User: The target is a bacterial ArsR family transcriptional regulator: MMDRSQVEKISKALADETRLMIFEAISGKAEMNCGEIVELRGITPATVSHHLKILQEAGLIECHRSGQFVYSSALRNTIKEYTRALSRMARGGKSSSSRRVSMRGH

The starting nanobody is: QVQLVESGGGLVRPGGSLRLSCAASGSISSISSMGWYRQAPGKQRELVARIFAGGVKNYADSVKGRFTISRDNAKNAVYLQMNSLKPEDTAVYYCNAKVSDLSWDEYWGQGTQVTVSS

A model of the two together, with the target as the first chain:
Amino acid sequence: MMDRSQVEKISKALADETRLMIFEAISGKAEMNCGEIVELRGITPATVSHHLKILQEAGLIECHRSGQFVYSSALRNTIKEYTRALSRMARGGKSSSSRRVSMRGH
Amino acid sequence: QVQLVESGGGLVRPGGSLRLSCAASGSISSISSMGWYRQAPGKQRELVARIFAGGVKNYADSVKGRFTISRDNAKNAVYLQMNSLKPEDTAVYYCNAKVSDLSWDEYWGQGTQVTVSS
């Protein structure tokens, strides 16, 4: 089960509009050439590398070199576990007796 | 620029345990993840476990619940605790490190043999 520290690291990695856009683009393909990401408006190659580093360190993507190109792919199990952890936190670990609690009011 | 030194392989009986170690040296500040791969005779190399700099861990389905990857940041080392070993786990195990600088290179250890046999 993903712990609070891992949840924090992933949350910080996703807390940037450019990184969300990059993660979404990579997730929409089986594998994406990192050069394809460079052409986003307002993004230099160095800026793309910075964002990919943050995403990879959080375990959201994996990059590898093949010849002259660097390819990225999403690690879907990470985001799946992250969303499950957030849902669990939002429930506060409560038991399934929530219907009786709501009938009490306060 | 990253060197990986593996240790801990050997011969064990089914149901036994081994702990593999991999120490990283050189330009280690750029390492974004480290992990273990294995290759059995006549098979392709496969991921066993990987730990990312942020602490997220990823396991192959075949080892979940039996193997545990961990990291010691002070020693720049990763470990693979392998419990409940099966003959199917027999392979050469390779340590791998990925960097996230502009090179996006990865580095491999020389491999350590794990043999599970009665």

Where do they meet?

Expert: The site spans the target's helix from Ser49 to Ala58 and strand from Ile61 to Arg65, plus neighbours including Gln6, Val70 and Leu75. Numbering is sequential along each chain, without an antibody scheme. All structures and outcomes here are computed, not measured.

User: In the nanobody, CDR1's Ser32 hydrogen-bonds to target Gln56, and the backbone of CDR2's Gly55 to target Gln6. Say whether swapping serine 32 to tyrosine and glycine 55 to lysine raises binding.

Expert: It doesn't; it lowers predicted binding, and no reliable pose emerges. Either larger side chain may crowd the interface. The starting design remains the template, our best so far.

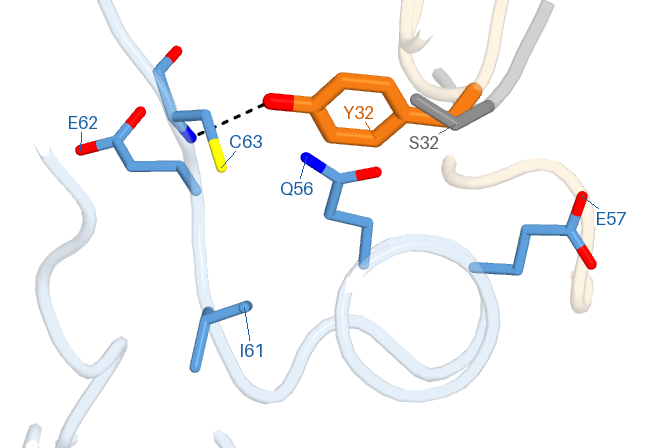
Serine 32 to tyrosine near target Gln56, with the old side chain gray, the new orange and target residues blue. Each close-up shows one of several predicted models, with close polar atoms joined by dashes; the text goes by what most predictions agree on, which may be fewer bonds.

User: In CDR3, Ser103's backbone bonds to target Arg65, and Trp104 rests against target Leu52, Cys63 and Val70. Do serine 103 to glycine and tryptophan 104 to phenylalanine reduce affinity?

Expert: No, predicted affinity stays about level, so the template stands. The backbone bond survives, and Phe104 covers the same patch plus target Ser49, suggesting a smaller ring suffices.

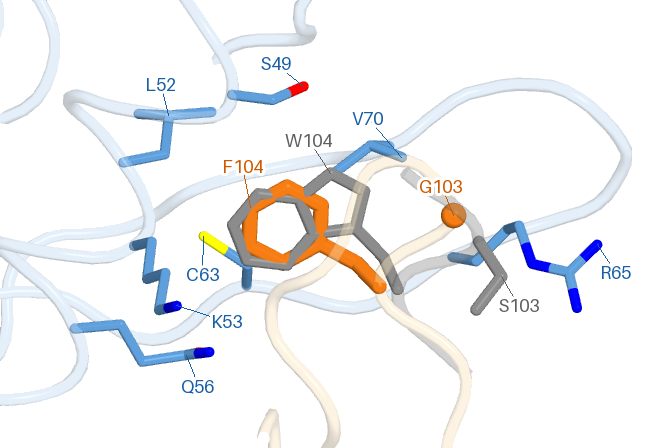
Tryptophan 104 to phenylalanine and serine 103 to glycine, near target Leu52 and Arg65.

User: Next to Ser103 and its backbone bond, Leu102 grazes target Ser49. Do leucine 102 to serine and serine 103 to lysine favour binding or disfavour it?

Expert: Neither, the predictions suggest, and neither is kept. Ser102 brushes target Arg65, while Lys103 retains the bond, which needs no particular side chain.

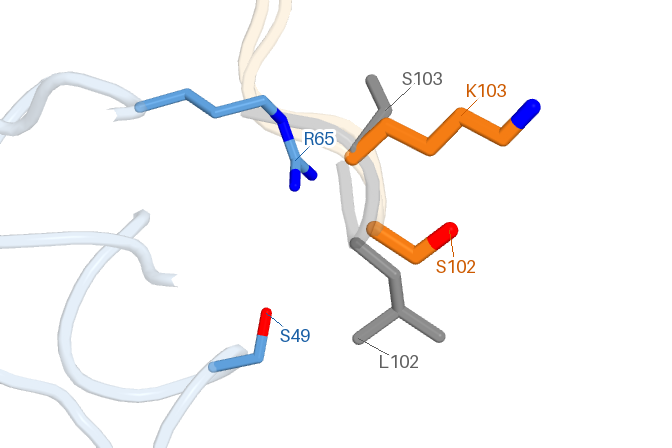
Serine 103 to lysine and leucine 102 to serine, near target Ser49 and Arg65.

User: CDR2's Phe52 lies against target Gly59 and Leu75, and CDR3's Ser100 against target Lys53. Is the candidate with phenylalanine 52 to proline and serine 100 to arginine a stronger binder?

Expert: No, it is predicted to bind about as well, so the template stays. Pro52 keeps both partners, while Arg100 only skims the target. The pose shifts, and gains such as a salt bridge from Arg50 to target Glu62 may offset lost hydrogen bonds to target Gln56 and Glu57.

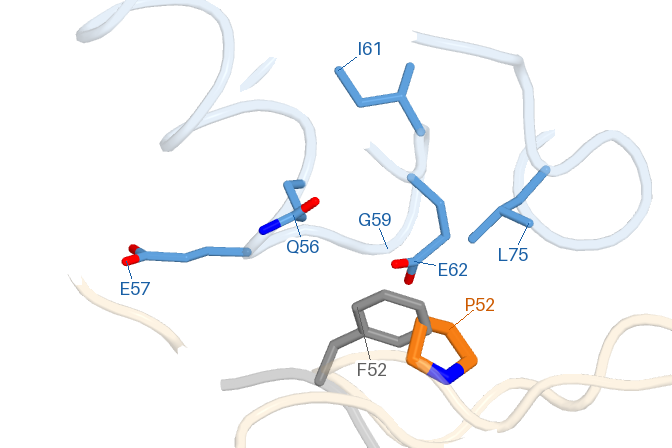
Phenylalanine 52 to proline, near target Gly59 and Leu75.

User: Say whether serine 100 to phenylalanine alone, at that contact with target Lys53, raises binding.

Expert: It doesn't; predicted binding falls sharply, with no dependable pose. A rigid ring may not fit where flexible arginine can bend away.

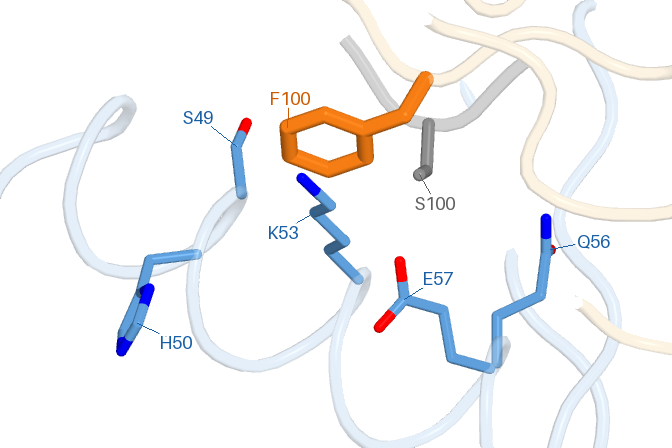
Serine 100 to phenylalanine, near target Lys53 and Glu57.

User: Ser32 bonds to target Gln56, and CDR3's Lys98 forms a salt bridge with target Glu62. Do serine 32 to leucine and lysine 98 to arginine reduce affinity?

Expert: Yes, they reduce predicted affinity and leave the pose uncertain. Leucine lacks serine's hydrogen-bonding hydroxyl, though the bulkier arginine could also contribute.

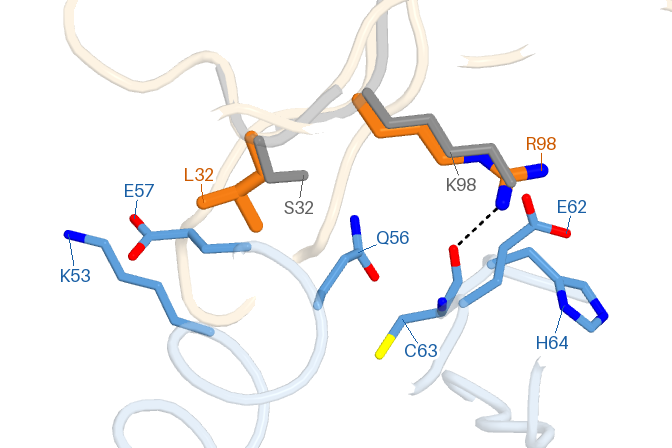
Serine 32 to leucine and lysine 98 to arginine, near target Gln56 and Glu62.

User: CDR2's Gly54 bonds backbone to backbone with target Glu57, Leu102 grazes target Ser49, and Trp104 covers the target's Leu52 patch. Do glycine 54 to alanine, leucine 102 to glutamate and tryptophan 104 to phenylalanine favour binding or disfavour it?

Expert: They favour it in the predictions, and this candidate becomes the template. Ala54 keeps the bond and adds packing against target Lys9 and Ala58. Glu102 makes only light contacts, and Phe104 adds target Ser49. Alanine's methyl may fill a small gap, but no swap is tested alone.

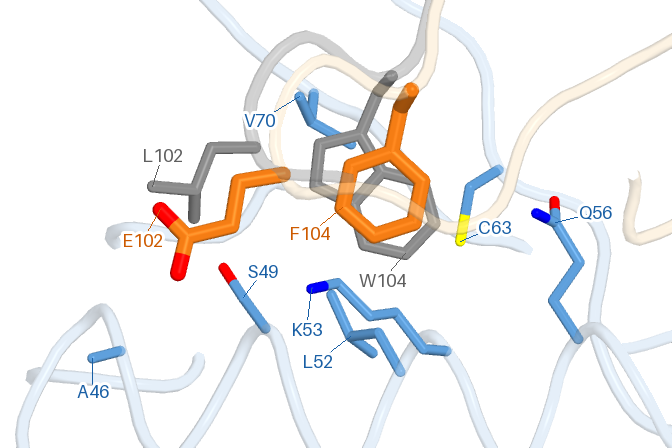
Tryptophan 104 to phenylalanine and leucine 102 to glutamate, near target Ser49 and Leu52.

User: CDR3's Asp101 has no steady partner, and Glu102 brushes target Ala46, Ser49 and Arg65. Is the candidate with aspartate 101 to arginine and glutamate 102 to phenylalanine a stronger binder?

Expert: No, it's predicted to be much weaker. Arg101 finds no partner, Phe102 leans on target Ser49, and Ser32 loses its packing against target Glu57. Removing two negative charges near target Lys53 and Arg65 may be costly.

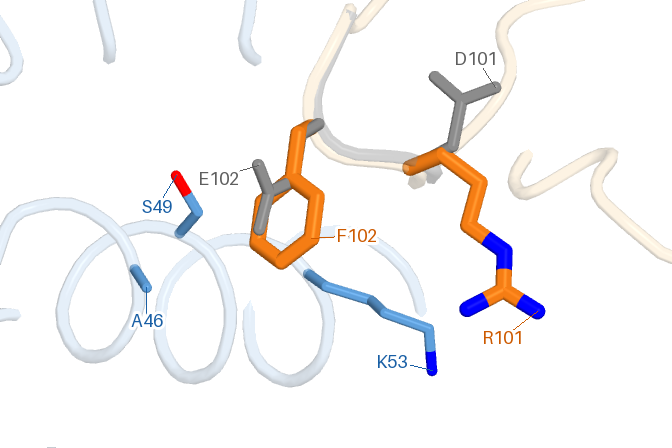
Glutamate 102 to phenylalanine and aspartate 101 to arginine, near target Ser49 and Lys53.

User: CDR1's Ser33 makes no lasting target contact. Say whether serine 33 to alanine raises binding.

Expert: It does, as modelled, and Ala33 joins the template. It has no steady contact either, but Arg50 gains a salt bridge with target Glu62, and Phe52 reaches target Gln56. The effect seems indirect, perhaps through how the loops settle.

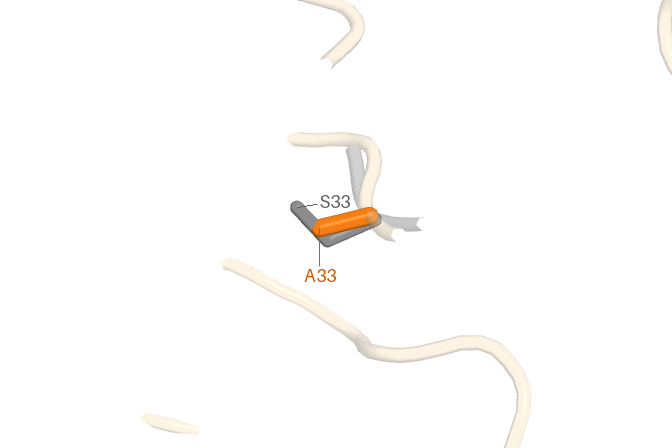
Serine 33 to alanine, with no target residue close enough to draw.

User: Ser32 bonds to target Gln56, Lys98 to target Cys63's backbone, and CDR3's Asp105 pairs with target Arg65. Do serine 32 to arginine, lysine 98 to valine and aspartate 105 to glutamate reduce affinity?

Expert: Yes, predicted affinity drops steeply, and no trustworthy pose remains. Disturbing three polar anchors together probably explains it, though their shares are unknown.

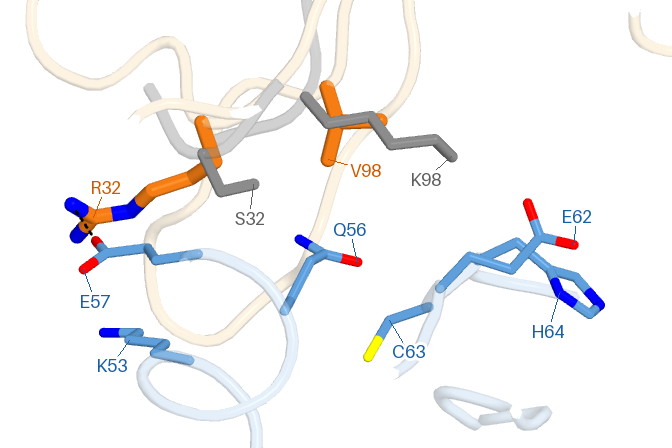
Serine 32 to arginine and lysine 98 to valine, near target Gln56 and Cys63.

User: CDR2's Val56 touches target Thr78, Asp101 now grazes target Lys53, and Ser103 bonds to target Arg65. Do valine 56 to tyrosine, aspartate 101 to glutamate and serine 103 to proline favour binding or disfavour it?

Expert: They strongly disfavour predicted binding, although Tyr56 hydrogen-bonds to target Glu81 and Glu101 pairs with target Lys53. Pro103 loses the backbone bond and Phe104 loses some packing, so proline may distort CDR3.

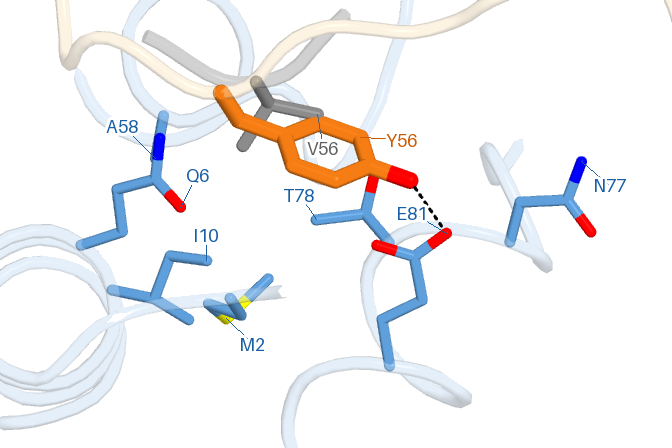
Valine 56 to tyrosine, near target Met2, Thr78 and Glu81.

User: Phe52 now sits against target Gln56, Gly59 and Leu75. Is the phenylalanine 52 to leucine candidate a stronger binder?

Expert: No, it's predicted to be far weaker, with no settled pose. Hydrophobicity alone seems insufficient here; shape probably matters.

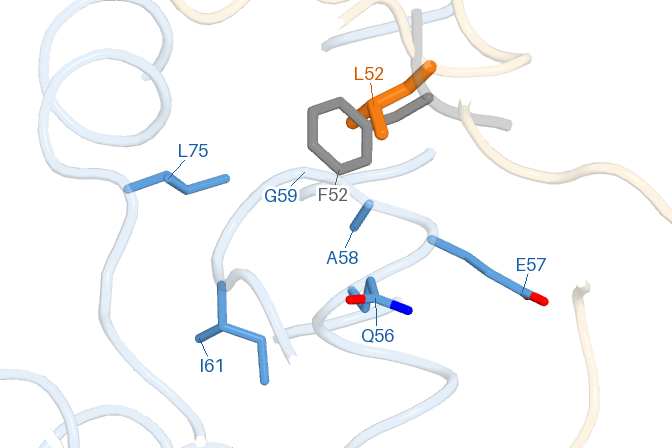
Phenylalanine 52 to leucine, near target Gln56, Gly59 and Leu75.

User: CDR2's Arg50 pairs with target Glu62, while CDR3's Val99 has no steady partner. Say whether arginine 50 to lysine with valine 99 to tryptophan raises binding.

Expert: It doesn't; it lowers computed binding. Lys50 keeps the salt bridge and Trp99 only skims target Gln56, so the contacts don't explain the loss.

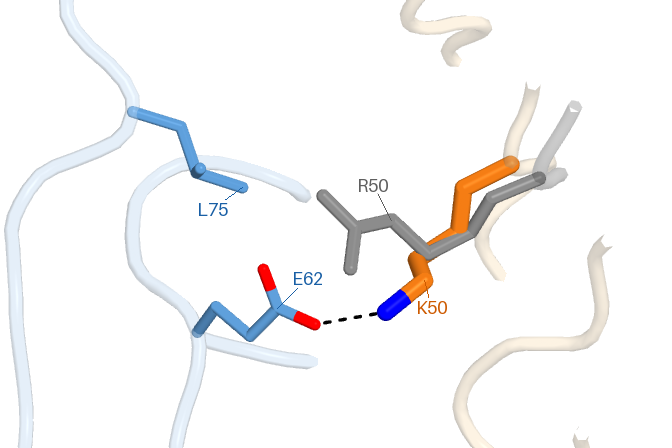
Arginine 50 to lysine, near target Glu62 and Leu75.

User: Gly55 and Ser103 make backbone bonds to target Gln6 and Arg65, and Phe104 covers target Ser49, Leu52, Lys53, Cys63 and Val70. Do glycine 55 to glutamate, serine 103 to threonine and phenylalanine 104 to methionine reduce affinity?

Expert: Yes, they reduce modelled affinity. Both backbone bonds persist, but Met104 trades target Ser49, Leu52 and Lys53 for Gln56, which loses its bond to binder Ser32. The missing ring is a plausible cause.

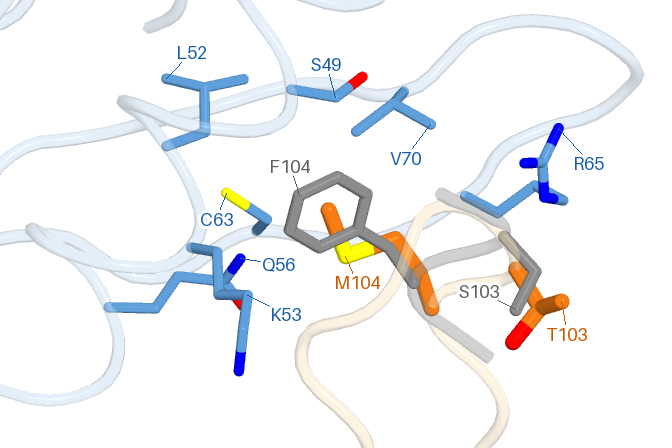
Phenylalanine 104 to methionine and serine 103 to threonine, near target Leu52 and Arg65.

User: Arg50 pairs with target Glu62, Phe52 spans target Gln56, Gly59 and Leu75, and Ser100 contacts target Lys53 and Glu57. Do arginine 50 to glutamine, phenylalanine 52 to tryptophan and serine 100 to lysine favour binding or disfavour it?

Expert: They heavily disfavour it in the predictions. Neutral Gln50 loses the salt bridge, Trp52 leaves target Gly59 and Leu75, and Lys100 makes only glancing contacts. Ser32 and Ala54 lose their hydrogen bonds, suggesting displaced loops.

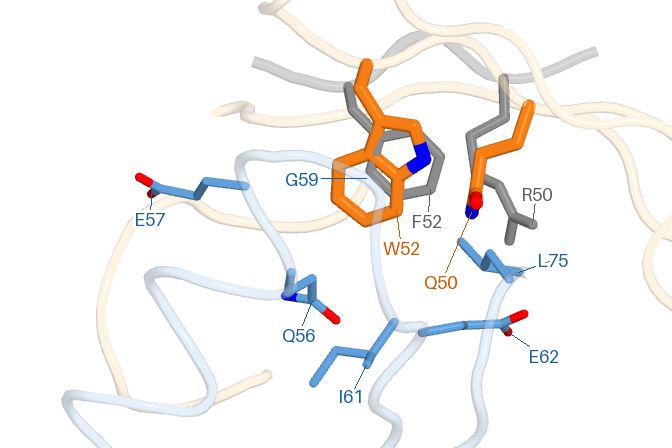
Phenylalanine 52 to tryptophan and arginine 50 to glutamine, near target Gln56 and Glu62.

User: At Phe52's same patch, is the candidate with only phenylalanine 52 to valine a stronger binder?

Expert: No, it's expected to be much weaker. Val52 reaches only target Gly59, and Ser32 and Ala54 again lose their bonds. Branched valine may seat CDR2 poorly.

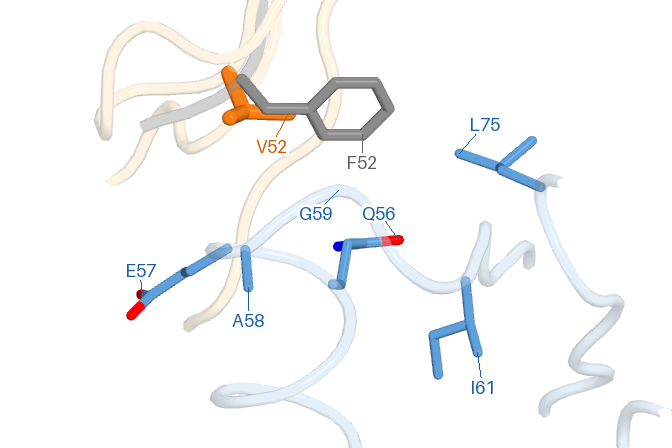
Phenylalanine 52 to valine, near target Gly59 and Leu75.

User: CDR2's Ala53 touches target Glu57 and bonds to its backbone, while CDR3's Glu106 has no steady partner. Do alanine 53 to lysine and glutamate 106 to aspartate raise binding?

Expert: They do, by prediction, and both enter the template. Binder Lys53 forms a salt bridge with target Glu57, Asp106 brushes target Cys63, and Ser100's hydrogen bond moves from target Glu57 to Gln56. The new charge pair is a likely contributor, though neither swap is isolated.

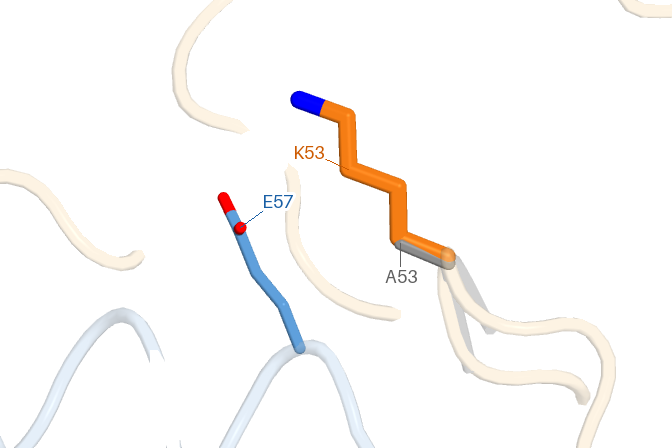
Alanine 53 to lysine, near target Glu57.

User: Which candidate is best overall?

Expert: That last one, with a confidently modelled interface and far better predicted binding than the start. It carries Ala33, Lys53, Ala54, Glu102, Phe104 and Asp106: QVQLVESGGGLVRPGGSLRLSCAASGSISSISAMGWYRQAPGKQRELVARIFKAGVKNYADSVKGRFTISRDNAKNAVYLQMNSLKPEDTAVYYCNAKVSDESFDDYWGQGTQVTVSS

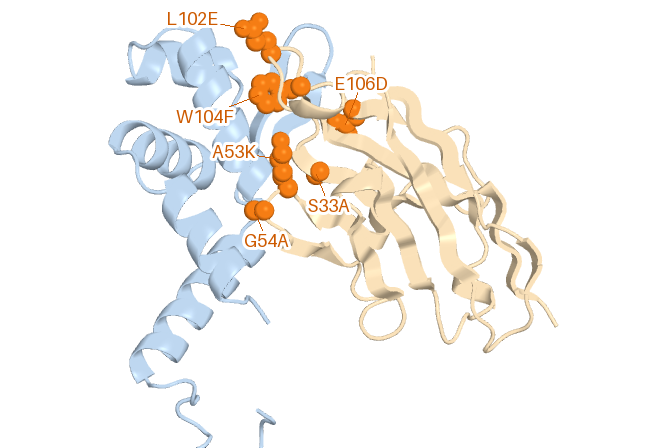
The final complex, target pale blue and binder pale orange, with changed side chains as orange spheres.

User: What does this target want from a binder?

Expert: The predictions favour two aromatic anchors: Phe52 against target Gln56, Gly59 and Leu75, and phenylalanine or tryptophan at 104 against target Leu52, Cys63 and Val70. Around them they favour complementary charges, with binder Arg50 and Lys98 facing target Glu62, binder Lys53 facing target Glu57, and binder Asp105 facing target Arg65. Small residues complete the fit: serines at 32 and 100 bonding to target Gln56, alanines at 33 and 54, and backbone bonds from 54, 55 and 103.

They disfavour leucine or valine at 52 and phenylalanine at 100. Less certainly, since those swaps come in groups, they argue against bulk at 32, proline at 103 and removing both acidic residues at 101 and 102.